# Mutations in an antibody Fv against a Streptomyces HU family protein

An arginine on a target helix, surrounded in the starting model by acidic and hydrophobic residues of the antibody, is the most distinctive feature of this site. The target is an HU family DNA-binding protein from Streptomyces, and the binder is an antibody Fv. All structures and effects on binding described here are computed predictions, with no laboratory test behind them.

Target sequence: MTTHVQPKTDLNKGELADALAAELGISRRQARLAVEGVFDLIARAVSAGHTVTISNFGSWRPEEKPARAARNPFTGERVQVPARGGMRWRTSPRLREHLRDGTAATIRKHPKGTLRAGGDVA

Starting design: VH: QVQLQQSGAELVKPGASVKLSCKASGYTFTSYFIHWVKQRPGQGLEWIGEIIPKFDAANYNQIFEGKATLTVDKSSTTAYLQLSSLTSEDSAVYYCARPYDEDYFFAYWGQGTSVTVSS VL: DIVMTQSPSSLTVTAGEKVTMTCKSSQSLLFPQLGENELTWYQQIPGQPPKLLIYWASKRHSGVPDRFTGSGSGTDFTLTISSVQAEDLAVYYCQNSLQQPLTFGVGTKLELK

Co-folded model of the target and the binder:
Amino acid sequence: MTTHVQPKTDLNKGELADALAAELGISRRQARLAVEGVFDLIARAVSAGHTVTISNFGSWRPEEKPARAARNPFTGERVQVPARGGMRWRTSPRLREHLRDGTAATIRKHPKGTLRAGGDVA
Amino acid sequence: QVQLQQSGAELVKPGASVKLSCKASGYTFTSYFIHWVKQRPGQGLEWIGEIIPKFDAANYNQIFEGKATLTVDKSSTTAYLQLSSLTSEDSAVYYCARPYDEDYFFAYWGQGTSVTVSS
Amino acid sequence: DIVMTQSPSSLTVTAGEKVTMTCKSSQSLLFPQLGENELTWYQQIPGQPPKLLIYWASKRHSGVPDRFTGSGSGTDFTLTISSVQAEDLAVYYCQNSLQQPLTFGVGTKLELK
Repeated sequence: MTTHVQPKTDLNKGELADALAAELGISRRQARLAVEGVFDLIARAVSAGHTVTISNFGSWRPEEKPARAARNPFTGERVQVPARGGMRWRTSPRLREHLRDGTAATIRKHPKGTLRAGGDVA
Repeated sequence: QVQLQQSGAELVKPGASVKLSCKASGYTFTSYFIHWVKQRPGQGLEWIGEIIPKFDAANYNQIFEGKATLTVDKSSTTAYLQLSSLTSEDSAVYYCARPYDEDYFFAYWGQGTSVTVSS
Repeated sequence: DIVMTQSPSSLTVTAGEKVTMTCKSSQSLLFPQLGENELTWYQQIPGQPPKLLIYWASKRHSGVPDRFTGSGSGTDFTLTISSVQAEDLAVYYCQNSLQQPLTFGVGTKLELK
């Protein structure tokens, strides 16, 4: 299967999954489960305080917003806004170059999908 | 009412091309993939491929690459199967079909279009 | 490609009899993430398009009489008709619904006599 999808509009999750289904020749349900699974894992990892990095694409990392003092706009009383969790995205330098230049990018490192030398034995 | 209405029977000569149509109605056309299936007499069913109307993209069974071309016209909610360089092996009934939902089992079928290639 | 093998090629039975036909796939049709066997059965009456009977190996499509029962898992699947009726005269096809290319068995022809 050599289908290549050229998105021409904004994509929501379902449409991204449909594009993946088309490119891989898998069912739409399989593609949706894969897309959901990838982002569920990213969310869980970042919620647990870990960074997720995709080479040639970017990273998601946890970010804390600190506690701060503020005033109630109706009463004028000082209140504490508690610290809260956040998530920060950073685009990789490689992808940033492609976006600047308007050139096609790929995040694939092994185009044939072969196992790395020294990986699992049979 | 989901309906897939196919074009009429075709009698064609070897070496020619033919374009079959499948008019869809009763649902949002871009929300579902359309599949095509070939049935030769006594040979059972062969999957030709699928077309993804939203992206105007197609996947083919390898044995039909170069033979079949799948297209859509979103404004008329019609899918097309073009068969090129016809031979007697292409004489068959051709069905369009739509999955129930996001799966690979087909709840909705067109009535079929018979193609006869005769010398 | 997943090869689908159906047997027998034909069955001749009298009305009211129980029939069983089989479908074997060359690879497991189990989708492990959901625990579903992606095997589909169709009925095709002569002169008509195929009609969906069973999906996910054992689930009857809406409107299919309960005399039709699908069973099996992995690579071995069975379609059973508990009491054959005259309108069941057809060819029955199984289909790999797991992965492309989608592939079909050659069919089992059911005849009444």

Binder residues are marked HC (heavy chain) or LC (light chain), and unmarked residues belong to the target. Numbering is sequential along each chain.

At the start, CDR-H2 covers the target helix bearing E15, D18, A19 and A22, together with loop residues V5 and L11. CDR-H3 follows the loop from G25 to S27 into a basic helix carrying R28, R29 and R32. The light chain gathers around the surrounded arginine, R29. This design serves as the first working design.

## HC K54A

Predicted binding by the HC K54A variant trails that of the working design. HC K54, in CDR-H2, lies against E15 and forms a salt bridge with it. Alanine has neither the reach nor the charge for this pairing, which probably explains the loss, although the variant cannot be placed reliably on the target. The lysine stays.

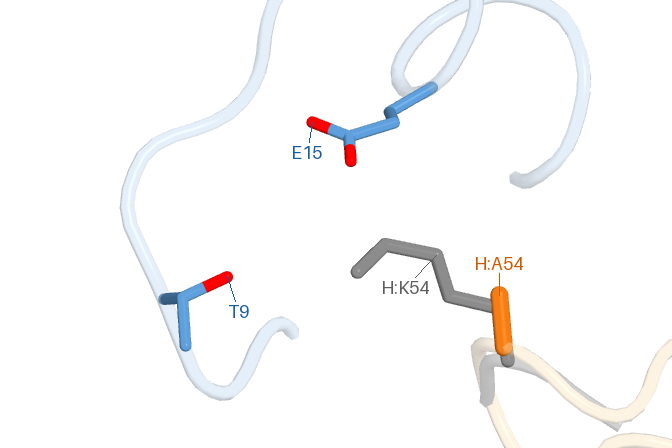
HC K54A near target T9 and E15, with the old side chain in gray, the new one in orange and target residues in blue. The close-ups each come from a single predicted structure, whose polar contacts are dashed; the discussion ignores those that don't recur across predictions.

## LC F31L

For the LC F31L variant, modelled binding is on par with that of the working design. In CDR-L1, the phenylalanine rests against Q30 and L33, whereas leucine reaches only Q30. The aromatic ring and its contact with L33 therefore appear dispensable here. The mutation is not carried forward.

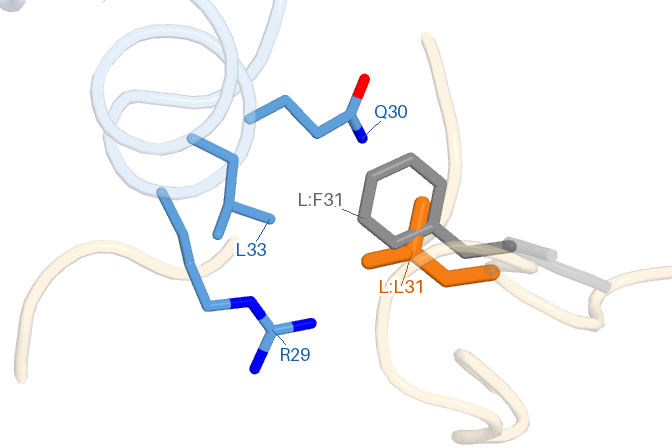
LC F31L beside target R29, Q30 and L33.

## HC F55E

Should HC F55E be adopted, the target is expected to be held far more weakly. The CDR-H2 phenylalanine sits among V5, L11, D18 and A19, a mostly nonpolar patch. The variant yields no dependable binding geometry, but glutamate would plausibly both give up hydrophobic packing and bring a negative charge close to D18. The working design is unchanged.

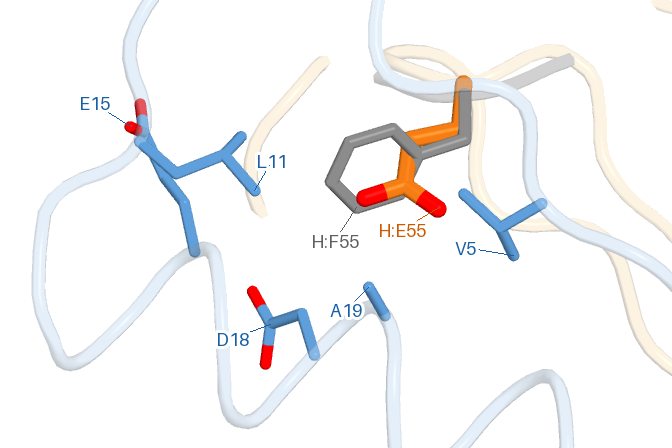
HC F55E, laid onto the earlier design's pose, with target V5, L11, E15, D18 and A19.

## HC A57G

The predicted binding outlook for HC A57G is negative. This CDR-H2 alanine only grazes T3 and V5, and the placement of the glycine variant is uncertain. Such faint contacts hardly explain the decline, so added loop flexibility is one possible cause. Alanine is retained.

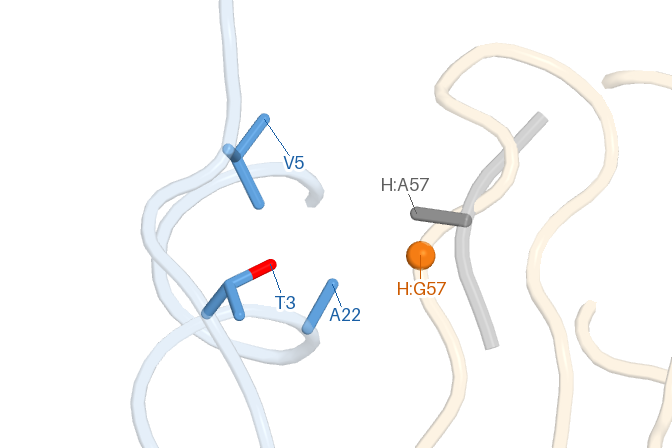
HC A57G with target T3, V5 and A22.

## HC Y32H and HC F33H

Together, HC Y32H and HC F33H are predicted to weaken binding greatly. In CDR-H1, HC Y32 just brushes R28, while HC F33 presses against D18, A21 and R28. No convincing complex emerges with the two histidines. Replacing the well-packed phenylalanine with a smaller, polar ring is the likelier cause, but this variant cannot separate the mutations. Neither is kept.

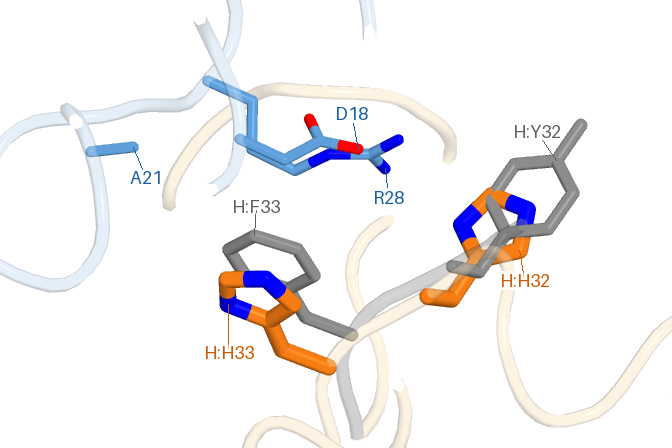
HC Y32H and HC F33H near target D18, A21 and R28.

## HC D101M and LC L34Y

The computed effect of HC D101M with LC L34Y on affinity is detrimental. HC D101, in CDR-H3, makes marginal contact with R28, and LC L34, in CDR-L1, leans on R29 and L33. The new contacts cannot be assigned with confidence. Tyrosine may crowd the helix, or methionine may suit the charged surroundings poorly. Both mutations are discarded.

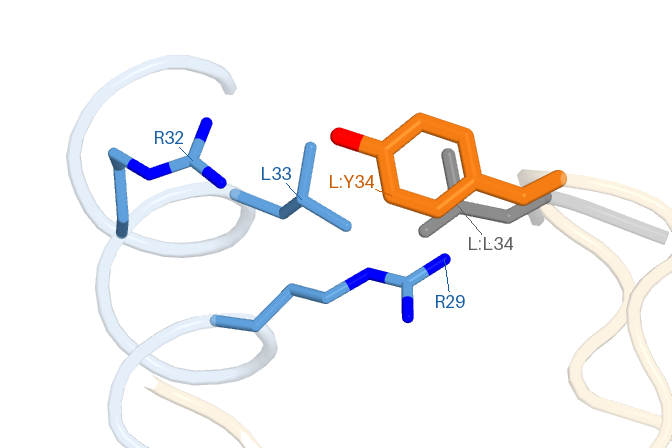
LC L34Y with target R29, R32 and L33.

## HC I52L and LC L34I

Predicted binding by the variant carrying HC I52L and LC L34I surpasses that of the working design. At HC position 52 in CDR-H2, contact moves from A22 to D18, while LC I34 stays against R29 and leaves L33.

Neighbouring contacts also rearrange. HC F33 picks up A22, and a backbone hydrogen bond to R28 now comes from HC D101 instead of HC S31. R29 gains a salt bridge with HC E102 and loses the one with LC E36. Because both mutations alter branching while preserving size and hydrophobicity, improved shape fit is a reasonable inference, though neither can be credited alone. Both enter the working design.

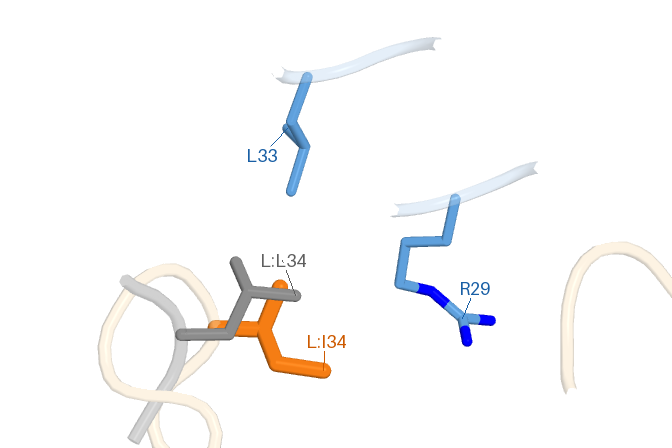
LC L34I beside target R29 and L33.

## HC K54R

For the HC K54R variant, modelled binding is stronger than that of the working design. Arginine preserves the packing and salt bridge that lysine makes with E15, while HC Y104 loses its hydrogen bond to the G25 backbone. No new contact accounts for the gain, but the broad guanidinium group may engage the carboxylate more favorably. Taken with the alanine result, this suggests a preference for a long, positive side chain. HC R54 is carried forward.

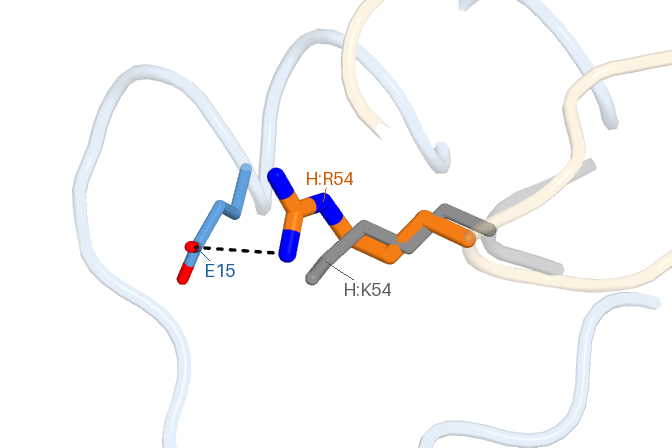
HC K54R with target E15.

## HC F33L and HC D103S

Should HC F33L and HC D103S be adopted, a much weaker hold on the target is predicted. HC F33 lies across A21, A22 and R28, and HC D103 in CDR-H3 sits against R29 in a salt bridge. The variant has no trustworthy pose. Leucine lacks the flat ring and serine lacks the charge, so either or both could be responsible. The pair is rejected.

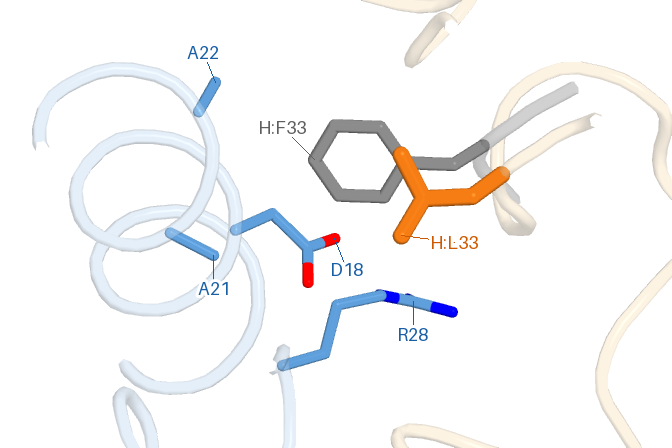
HC F33L near target D18, A21, A22 and R28.

## HC T30I and HC Y32H

The computed binding outlook for HC T30I with HC Y32H is strongly negative. HC position 30 in CDR-H1 has no persistent target contact with either side chain, and histidine loses the tyrosine's light touch on R28. The binder shifts on the target, giving up the hydrogen bond from HC N59 to T3 and a salt bridge between HC D101 and R28. The mutated residues' own contacts do not explain so large a decline, which suggests an indirect effect. The working design stands.

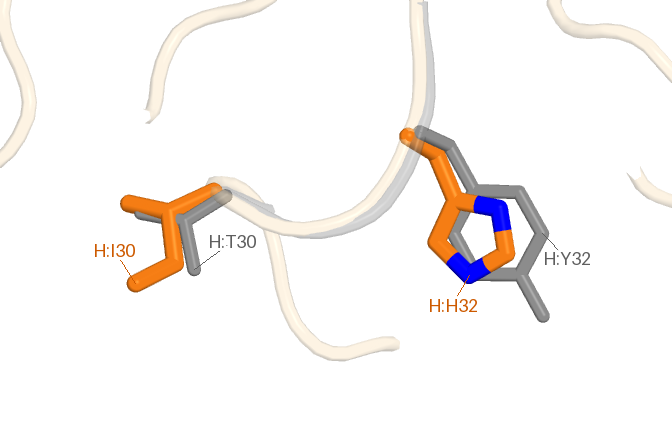
HC T30I and HC Y32H, with the old binder laid onto the new pose and no target residue close enough to draw.

## HC D101N and HC E102D

HC D101N combined with HC E102D sharply weakens predicted binding. HC D101 holds R28 through a backbone hydrogen bond and a salt bridge, whereas asparagine scarcely reaches it. HC D102 preserves the glutamate's packing and backbone-to-backbone hydrogen bonds with R28 and R29, and its salt bridge with R32, but pairs its charge with R28 in place of R29.

Hydrogen bonds from HC S31 to R28 and from HC Y104 to G25 return without offsetting the loss. The shorter acid may fit the arginine cluster less well, although its effect is mixed with that of the neighbouring mutation. Neither is adopted.

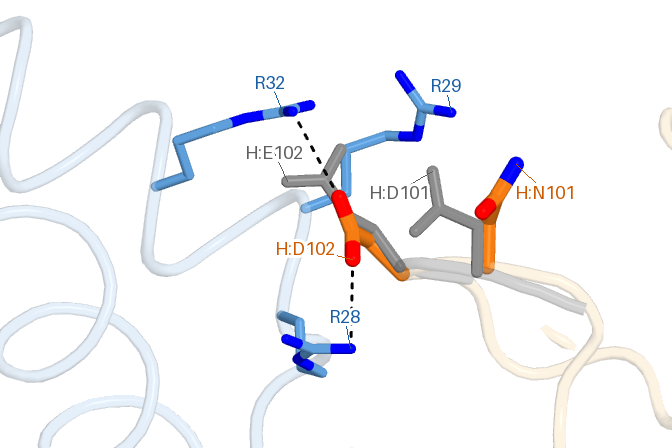
HC D101N and HC E102D with target R28, R29 and R32.

## HC F55V and HC E102D

The expected effect of HC F55V with HC E102D on affinity is severely detrimental. The original side chains serve different parts of the site: HC F55 covers V5, L11, D18 and A19, and HC E102 engages R28, R29 and R32. Both replacements are shorter and may fall short of their partners, but the complex is too uncertain to confirm this. The original residues remain.

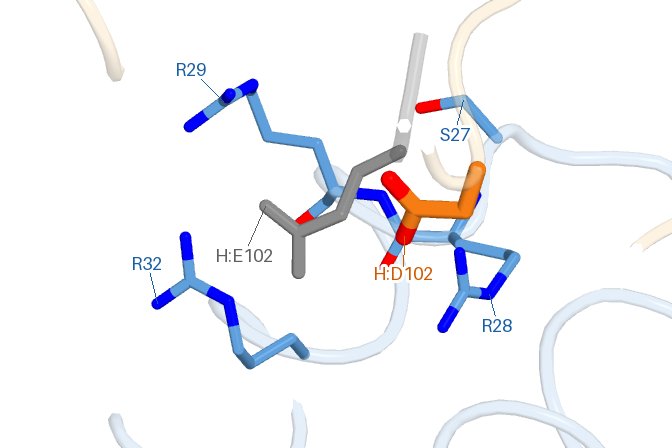
HC E102D, laid onto the earlier design's pose, with target S27, R28, R29 and R32.

## LC E36K and LC E38Q

Predicted binding by the variant with LC E36K and LC E38Q exceeds that of the working design. Both CDR-L1 glutamates pair with R29 in the starting design, but by this stage neither contacts the target consistently. LC K36 likewise finds no stable partner, and LC Q38 only skims R29.

Elsewhere, HC D101 loses its hydrogen bond and salt bridge with R28, and HC Y104 no longer rests on I26. These contacts do not explain the improvement. Removing unpaired acids might ease repulsion near the acidic CDR-H3, but this is speculative. Both mutations join the working design.

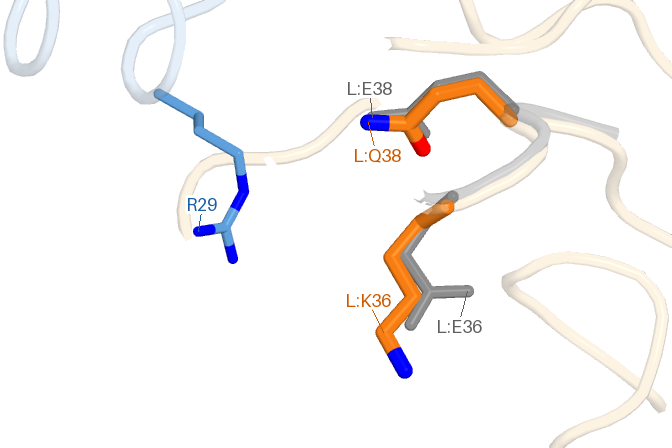
LC E36K and LC E38Q near target R29.

## HC D101G

For the HC D101G variant, computed binding is comparable to that of the working design. The aspartate now only brushes R28 and R29. Glycine keeps a faint contact with R28, and HC E102 gains packing against R32. The HC D101 side chain appears to contribute little in this background. The working design is left as it is.

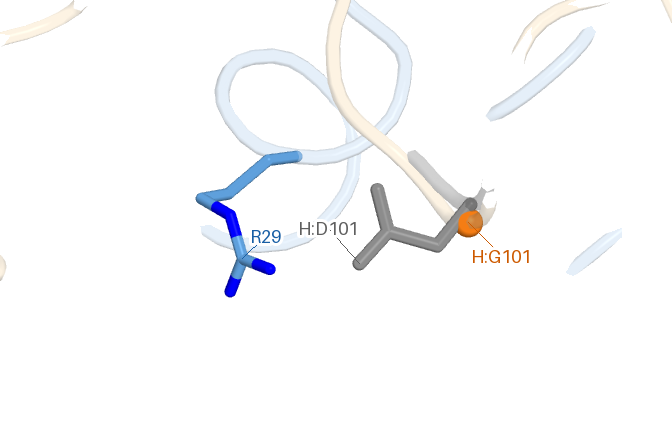
HC D101G beside target R29.

## HC Y32H and HC A107G

Should HC Y32H and HC A107G be adopted, the target is predicted to be held about equally tightly. Histidine grazes R28 as tyrosine does, and HC position 107 in CDR-H3 has no lasting target contact before or after. HC E102 again settles against R32. The outcome is consistent with both positions being peripheral, and neither mutation is kept.

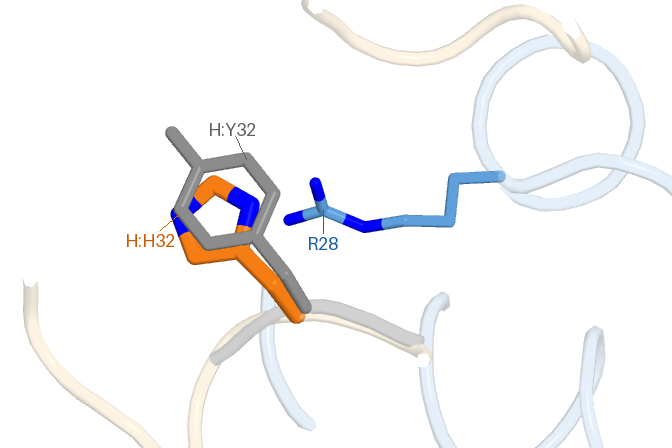
HC Y32H with target R28.

## HC T30I

The modelled binding outlook for HC T30I alone is neutral. Neither threonine nor isoleucine engages the target steadily. The large loss seen earlier alongside HC Y32H may therefore depend on that combination or on the earlier background. Threonine stays.

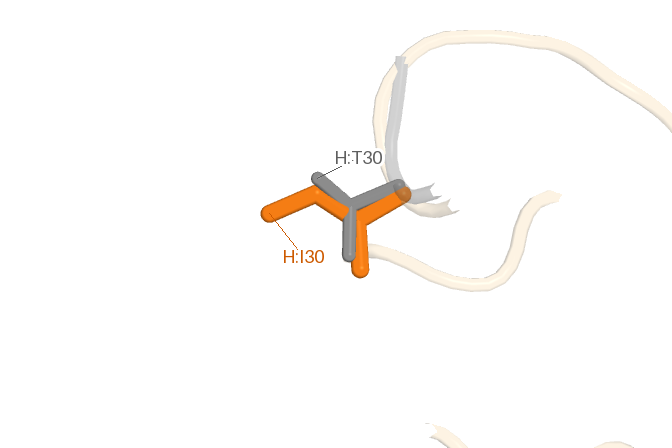
HC T30I, with no target residue near enough to be drawn.

## HC Y32H and LC K59T

HC Y32H with LC K59T has no appreciable effect on predicted binding. The slight contact with R28 survives the change to histidine, and neither residue at LC position 59, in CDR-L2, has a consistent target partner. An essentially undisturbed interface is the simplest explanation. The pair is not carried forward.

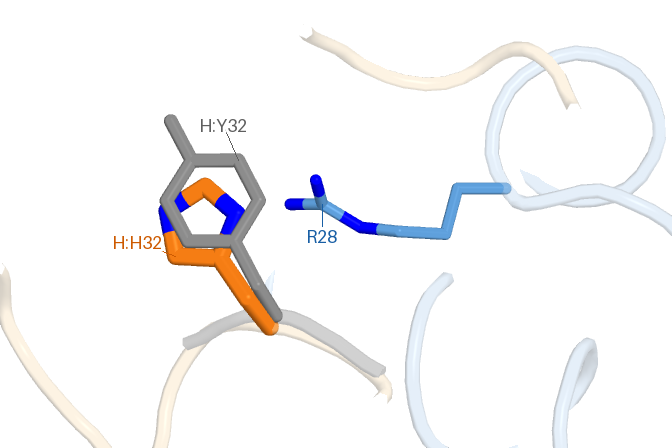
HC Y32H beside target R28.

## The design with HC I52L, HC K54R, LC L34I, LC E36K and LC E38Q

The best design overall carries these five mutations. It is predicted to bind far better than the starting design, with moderate confidence in the modelled interface.

Final design: VH: QVQLQQSGAELVKPGASVKLSCKASGYTFTSYFIHWVKQRPGQGLEWIGEILPRFDAANYNQIFEGKATLTVDKSSTTAYLQLSSLTSEDSAVYYCARPYDEDYFFAYWGQGTSVTVSS VL: DIVMTQSPSSLTVTAGEKVTMTCKSSQSLLFPQIGKNQLTWYQQIPGQPPKLLIYWASKRHSGVPDRFTGSGSGTDFTLTISSVQAEDLAVYYCQNSLQQPLTFGVGTKLELK

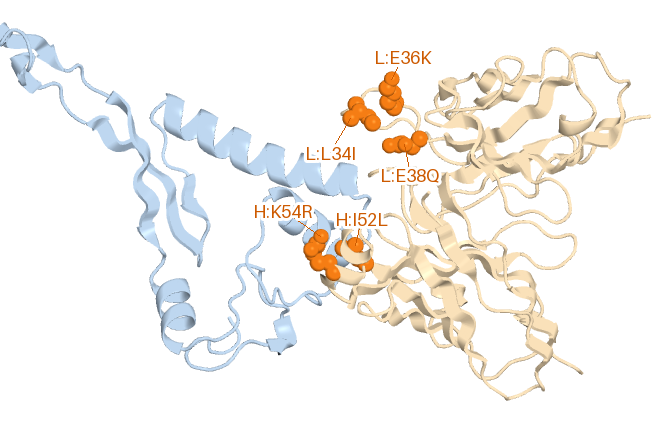
The whole final complex, with the target in pale blue, the binder in pale orange and the side chains that differ from the start as orange spheres.

## What the predictions favor

Against the target's acidic helix, the predictions favor hydrophobic packing bordered by a positive charge. HC F55 covers V5, L11, D18 and A19, and HC F33 spans A21, A22 and R28. Opposite E15, HC position 54 does best with arginine, followed by lysine, while alanine is unfavorable. HC L52 against D18 and LC I34 against R29 are favored as a pair.

Against the basic helix, they favor well-placed acids in CDR-H3. HC E102 bonds to the backbone of R28 and R29 and forms salt bridges with R29 and R32, while HC D103 also pairs with R29. Additional negative charge need not help, since jointly replacing the unpaired LC E36 and LC E38 improves predicted binding. Hydrogen bonds from HC N59, HC Y104 and the LC L98 backbone, along with packing by LC Q100, extend the interface but are untested by mutation. LC position 31 accepts phenylalanine or leucine, and HC position 101 tolerates glycine in the final background.

The predictions argue against an acid at HC position 55 and glycine at HC position 57. They also discourage shrinking HC F33, HC F55 or HC E102, or neutralizing HC D103, although that evidence comes from paired mutations.